The target is a CASTOR ACT domain-containing protein: MTLELLQPELSVCKVSDTAGIDLTQDLYFIGKTDEELSLVCRTEYVPPVTEAREDGWRAFRIAGTLDFSLVGVLAPLAGLLAERRISIFAVSTYNTDYILVRSAEVETAVAALGEGGYEVVRDG

The starting binder is a nanobody, numbered sequentially along its chain: QLQLVESGGGLVQAGGSLRLSCTASGSSDAMGWFRQGPGKEREFVAVILTSGGDTFYVDSVKGRFTISRDNAKNTLYLQMNSLKSEDTAVYYCAAFKFGFPLQVYWGKGTRVTVSS

The two are predicted to dock like this:
Amino acid sequence: MTLELLQPELSVCKVSDTAGIDLTQDLYFIGKTDEELSLVCRTEYVPPVTEAREDGWRAFRIAGTLDFSLVGVLAPLAGLLAERRISIFAVSTYNTDYILVRSAEVETAVAALGEGGYEVVRDG
Amino acid sequence: QLQLVESGGGLVQAGGSLRLSCTASGSSDAMGWFRQGPGKEREFVAVILTSGGDTFYVDSVKGRFTISRDNAKNTLYLQMNSLKSEDTAVYYCAAFKFGFPLQVYWGKGTRVTVSS
């Protein structure tokens, strides 16, 4: 299985509304529930006012279109990284999963994934 | 805070069977088994989704191991059949809570020794 390490540095935020979010950007995630409004986006596009923000994240994207078994893909990755004490944040889209790790942990994560039999493609 | 307690490990001859159990103190989105053999890194074995019961296995155990869950008892099982010496490891129960961040909880492990 191949993962792509995406170039942008990302931030994970809690915001009070969508008014400050630039929806024309090419990479972001918005999660709205009855309890919160969450935003993941490039750090340079974080709105000037947030309720909370966590900078310093990078994303792996699982290459291709996933089948129906999210647990068969995510749980092995999460367990492998957690054993190495690497925290992750996961976002699923219609096509695939994005696995976020701290920027400082990227090289450790790439090594762990390689030892686990995953191929990691880096663009730059 | 999620507590996981494994049981069922022991000594068994090659070709034999063993059933591991793991009782969780609370809910999770998925549960699974990992193992760590002598001198090796911890590796994935099997996982089951709490809702719907979807399962996934590492190739080396397919057809020999069966993961299952009793939702009423909040207990995870691993039925291990046709055991081989290379299955010798400490087996760890894991529970996954999806979210920010995704959380993985570990048990203390139960030792399985497969003798030739």

All structures and binding effects described here are predicted by computation, and none has been measured.

## Trial 1

Q: Binder G99 lightly brushes target F89. Does G99→T affect predicted binding?

A: It seems to: binding weakens relative to the template, the best design so far, which here is the starting nanobody. The variant cannot be placed reliably on the target. The loop may need glycine's flexibility or small size.

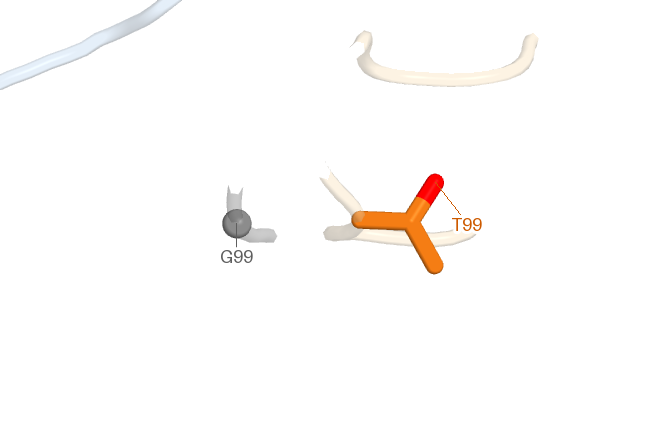
G99→T, with no target residue near enough to draw; close-ups show the old side chain in gray, the new one in orange and target residues in blue. Each close-up shows one of several predicted models, with close polar atoms joined by dashes; only those that persist from model to model count as bonds in the text.

## Trial 2

Q: Binder L49 rests against target V71. Is predicted binding diminished in the L49→I variant?

A: Yes, diminished. No dependable bound arrangement emerges, so the cause is uncertain. Isoleucine branches closer to the backbone than leucine, which may be awkward here.

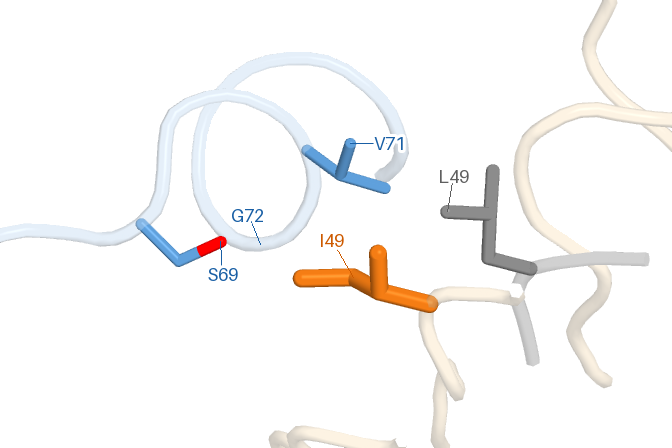
L49→I beside target S69, V71 and G72.

## Trial 3

Q: Binder F96 lies against A75 and A78 on a target helix. Is the F96→M variant predicted to bind more strongly?

A: No, it appears to bind more weakly, and its position on the target is uncertain. The small alanines may offer a surface that a flat ring covers better than a flexible chain.

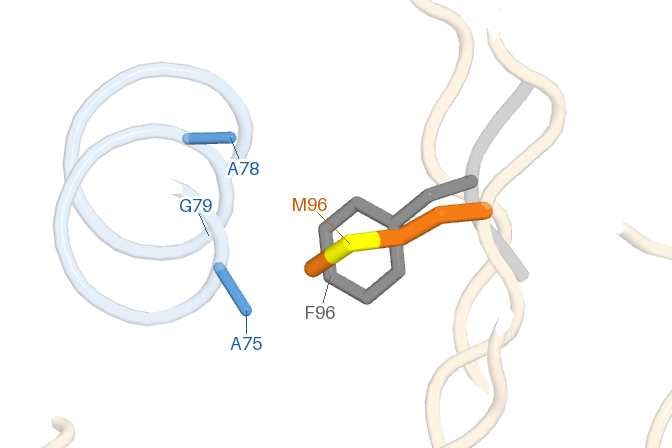
F96→M near target A75, A78 and G79.

## Trial 4

Q: Binder V104 meets target A78 and A82 along the same helix. Would the V104→L variant bind better or worse than the template?

A: Worse, by prediction, with no convincing model of the complex. Leucine is also hydrophobic but reaches farther, perhaps crowding the helix.

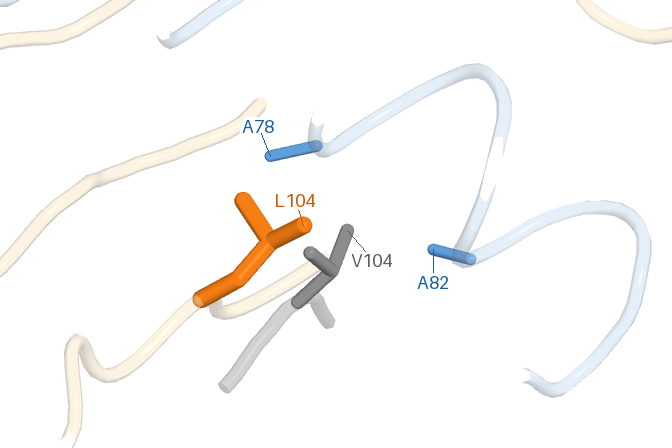
V104→L with target A78 and A82.

## Trial 5

Q: Binder P101 grazes target I88. Does P101→I alter modelled binding?

A: It seems to: binding weakens. The new contacts cannot be assigned with confidence. Proline restricts the backbone, so it may shape the loop despite making little contact itself.

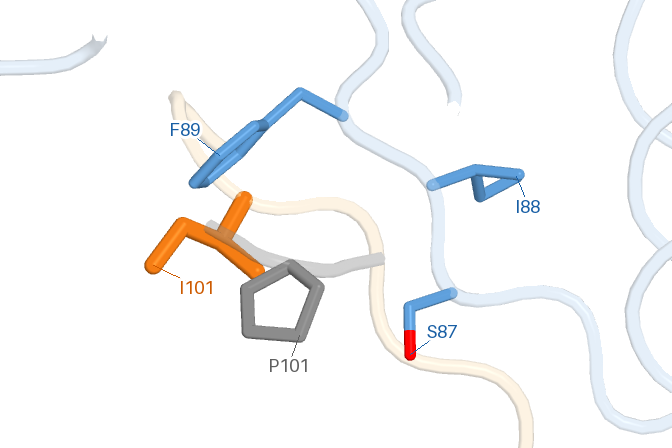
P101→I beside target S87, I88 and F89.

## Trial 6

Q: The ring of binder F96 covers target A75 and A78. Does F96→L diminish predicted binding?

A: Yes, it does, and the variant finds no reliable placement. Since methionine and leucine both fall short, ring shape and area probably matter beyond hydrophobicity alone.

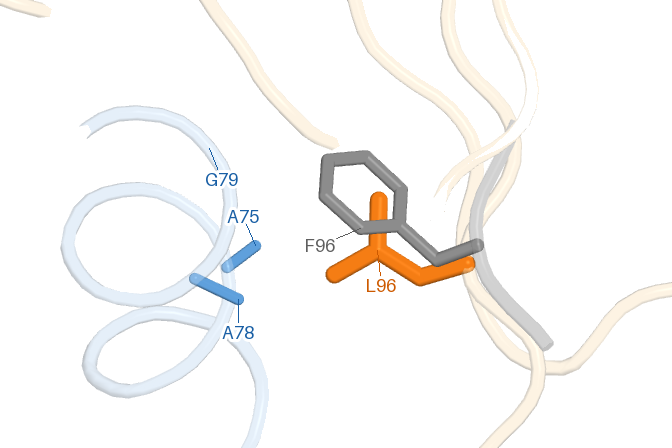
F96→L near target A75, A78 and G79.

## Trial 7

Q: Binder L102 nestles among target L74, A78 and I88, and shares a backbone-to-backbone hydrogen bond with I88. Is the L102→I variant predicted to bind more strongly?

A: Yes, it appears to, and it becomes the template. I102 keeps the hydrogen bond and the contacts with L74 and I88 but leaves A78, while binder P101 settles against target S87. Isoleucine favors an extended backbone, which may steady the pairing with I88.

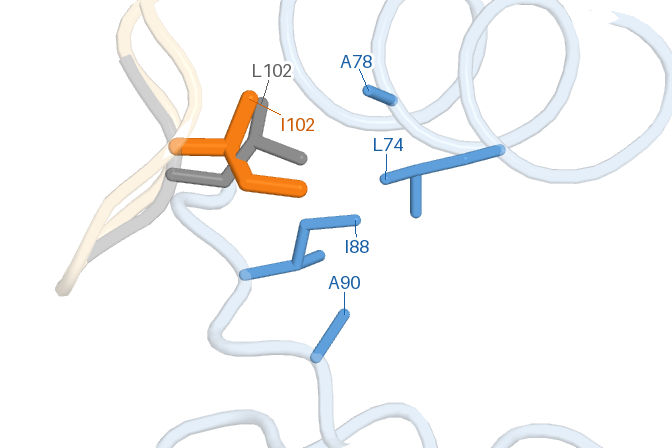
L102→I among target L74, A78, I88 and A90.

## Trial 8

Q: Binder F56 lies over target G72. Would the F56→Y variant bind better or worse than the template?

A: Neither; the prediction is about the same, so F56 stays. Tyrosine still covers G72, though binder R42 loses a salt bridge to target E83. Either ring probably suits the helix backbone that glycine leaves exposed.

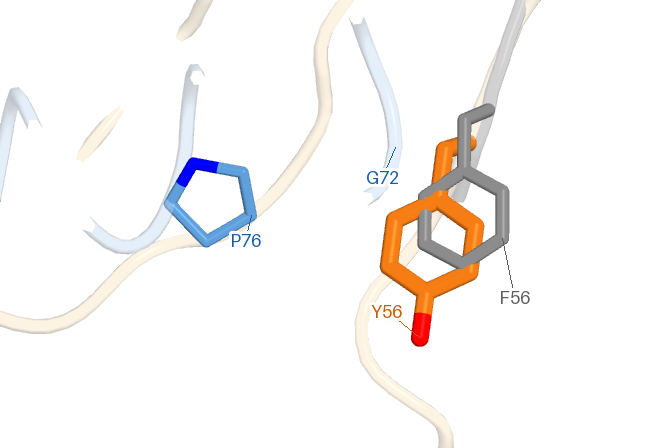
F56→Y with target G72 and P76.

## Trial 9

Q: In the template carrying I102, binder V104 still touches target A78 and A82. Does V104→L affect predicted binding in this setting?

A: It seems to: binding weakens greatly, and no trustworthy complex emerges. Leucine is disfavored in both backgrounds, consistent with limited room beside the helix.

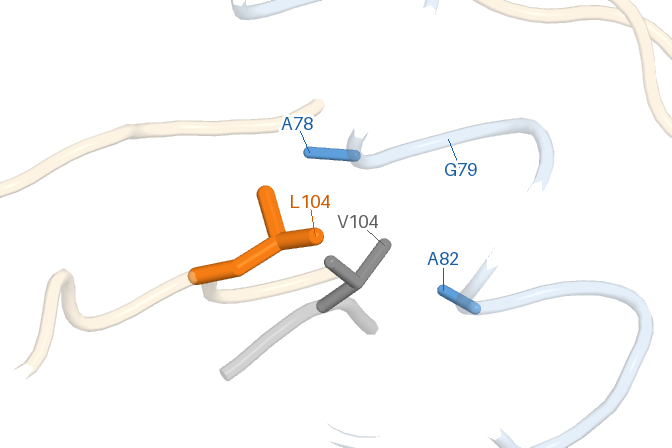
V104→L near target A78, G79 and A82.

## Trial 10

Q: Binder P101 now leans on target S87. Is computed binding diminished in the P101→A variant?

A: Yes, diminished. Alanine only skims target I88 and F89. Binder E41 gains contact with target R84, and binder I102 with target A78. However, binder R42 loses its salt bridge to target E83, and binder V47 and F100 part from target A75 and V12, respectively. These scattered shifts suggest that proline helps set how the binder sits.

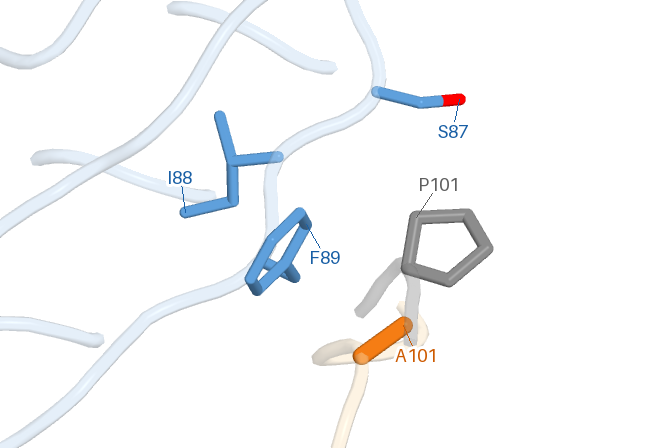
P101→A beside target S87, I88 and F89.

## Trial 11

Q: Binder F100 contacts V12, W57 and F89 on the target's strands. Is the F100→I variant predicted to bind more strongly?

A: No, it appears comparable, and the template is unchanged. Isoleucine retains only F89, suggesting that the ring's other contacts add little.

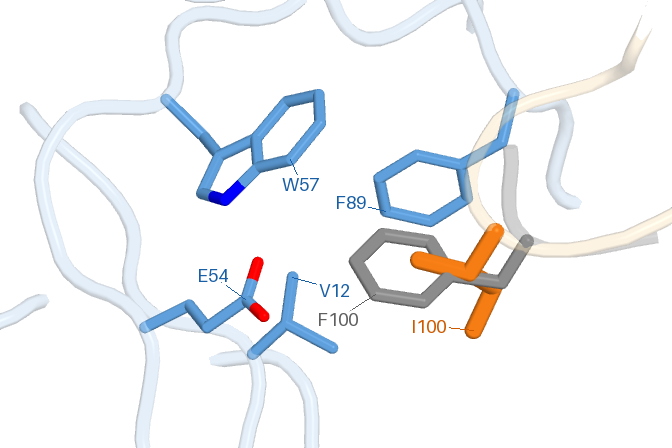
F100→I with target V12, E54, W57 and F89.

## Trial 12

Q: Binder F100 sits against target V12, W57 and F89. Would the F100→W variant bind better or worse than the template?

A: Neither; expected binding is about the same, and the replacement is not kept. Tryptophan holds on to V12 and F89, loses W57, and reaches target V40 and V91. Extra hydrophobic contact here seems to bring no net benefit.

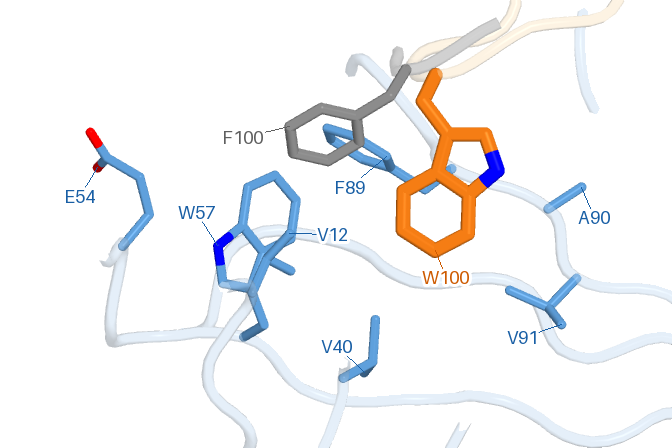
F100→W among target V12, V40, E54, W57, F89, A90 and V91.

## Trial 13

Q: The ring of binder F56 rests on target G72. Does F56→R change predicted binding?

A: It seems to: binding weakens. Arginine touches target F68 and G72 and hydrogen-bonds to the G72 backbone. Meanwhile, binder I102 regains target A78 and binder F100 loses target V12. The new bond may not repay the cost of removing a ring and partly shielding a charge from water.

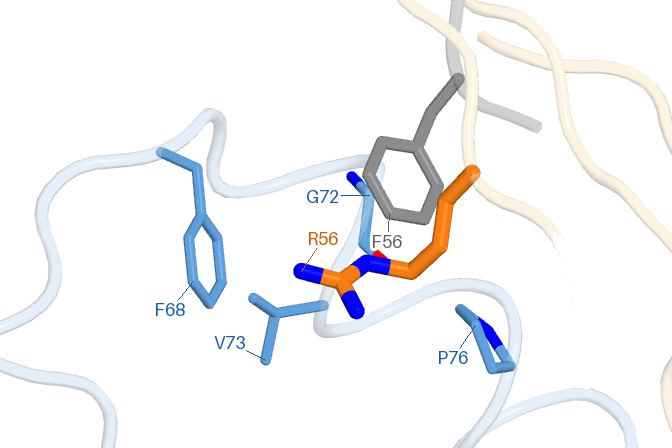
F56→R near target F68, G72, V73 and P76.

## Trial 14

Q: Binder V47 sits against target V71 and A75. Is predicted binding diminished in the V47→W variant?

A: Yes, sharply. The variant cannot be confidently positioned. Tryptophan is probably too bulky for the space valine fills and may hold the helix away.

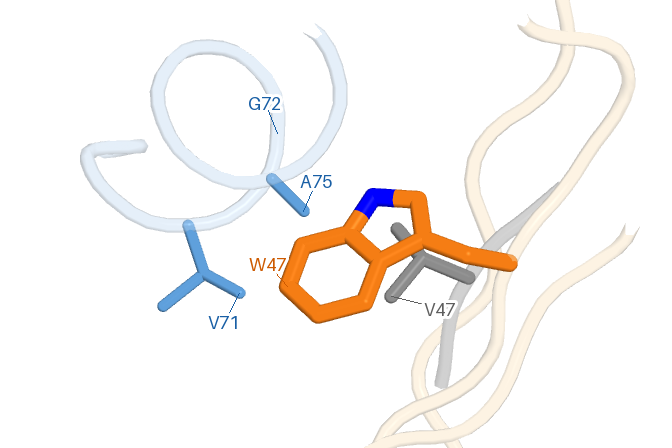
V47→W beside target V71, G72 and A75.

## Trial 15

Q: Binder F100 touches target V12, W57 and F89. Is the F100→R variant predicted to bind more strongly?

A: Yes, it appears to, and R100 joins I102 in the template. Arginine keeps F89 and forms a salt bridge with target E54, while binder I102 regains target A78. Pairing with a charge beside the hydrophobic patch likely supplies what phenylalanine, isoleucine and tryptophan cannot.

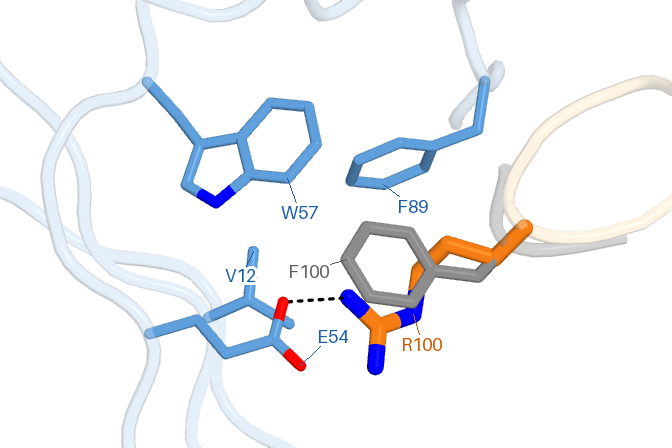
F100→R with target V12, E54, W57 and F89.

## Trial 16

Q: Binder L49 contacts target V71. Would the L49→D variant bind better or worse than the template?

A: Better, by prediction, and the replacement is kept. Aspartate still touches V71, while binder D54, F98 and R100 gain contacts with target S69, L74 and V12, respectively. Its own contact does not explain the gain. A smaller, polar side chain without isoleucine's early branch may let the surrounding loops settle closer.

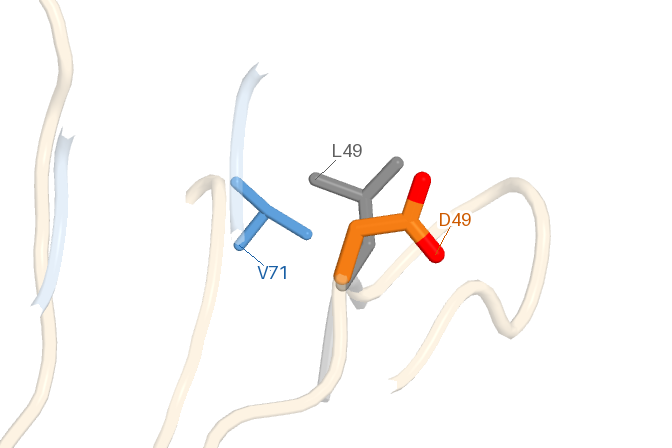
L49→D beside target V71.

## What the target wants

The best design overall carries L49→D/F100→R/L102→I and is predicted to bind far better than the starting nanobody: QLQLVESGGGLVQAGGSLRLSCTASGSSDAMGWFRQGPGKEREFVAVIDTSGGDTFYVDSVKGRFTISRDNAKNTLYLQMNSLKSEDTAVYYCAAFKFGRPIQVYWGKGTRVTVSS

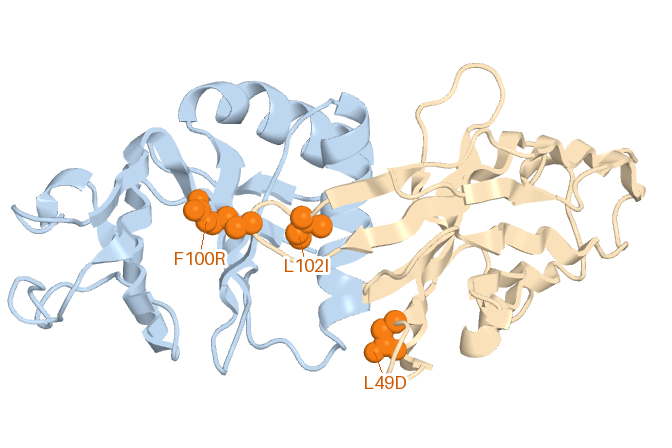
The final complex, with the target in pale blue, the binder in pale orange and side chains that differ from the start as orange spheres.

The predictions favor a close, largely hydrophobic fit along the target's helical stretch from V71 to E83. On the binder, that means aromatic rings at 56 and 96 and compact valines at 47 and 104. Binder F34 and W106 also cover target G79, and binder F44 covers target P76, though none of these is varied.

In the binder's long loop, the predictions favor glycine at 99, proline at 101 and isoleucine at 102, whose backbone pairs with target I88. Charge is favored at particular binder positions: arginine at 100, within reach of target E54, and aspartate at 49, where the benefit seems indirect.

The predictions argue against added bulk at binder 47 or 104, non-aromatic replacements at 56 or 96, isoleucine at 49, and replacing the loop's glycine or proline. Exchanging one hydrophobic side chain for another at 100 brings no expected gain.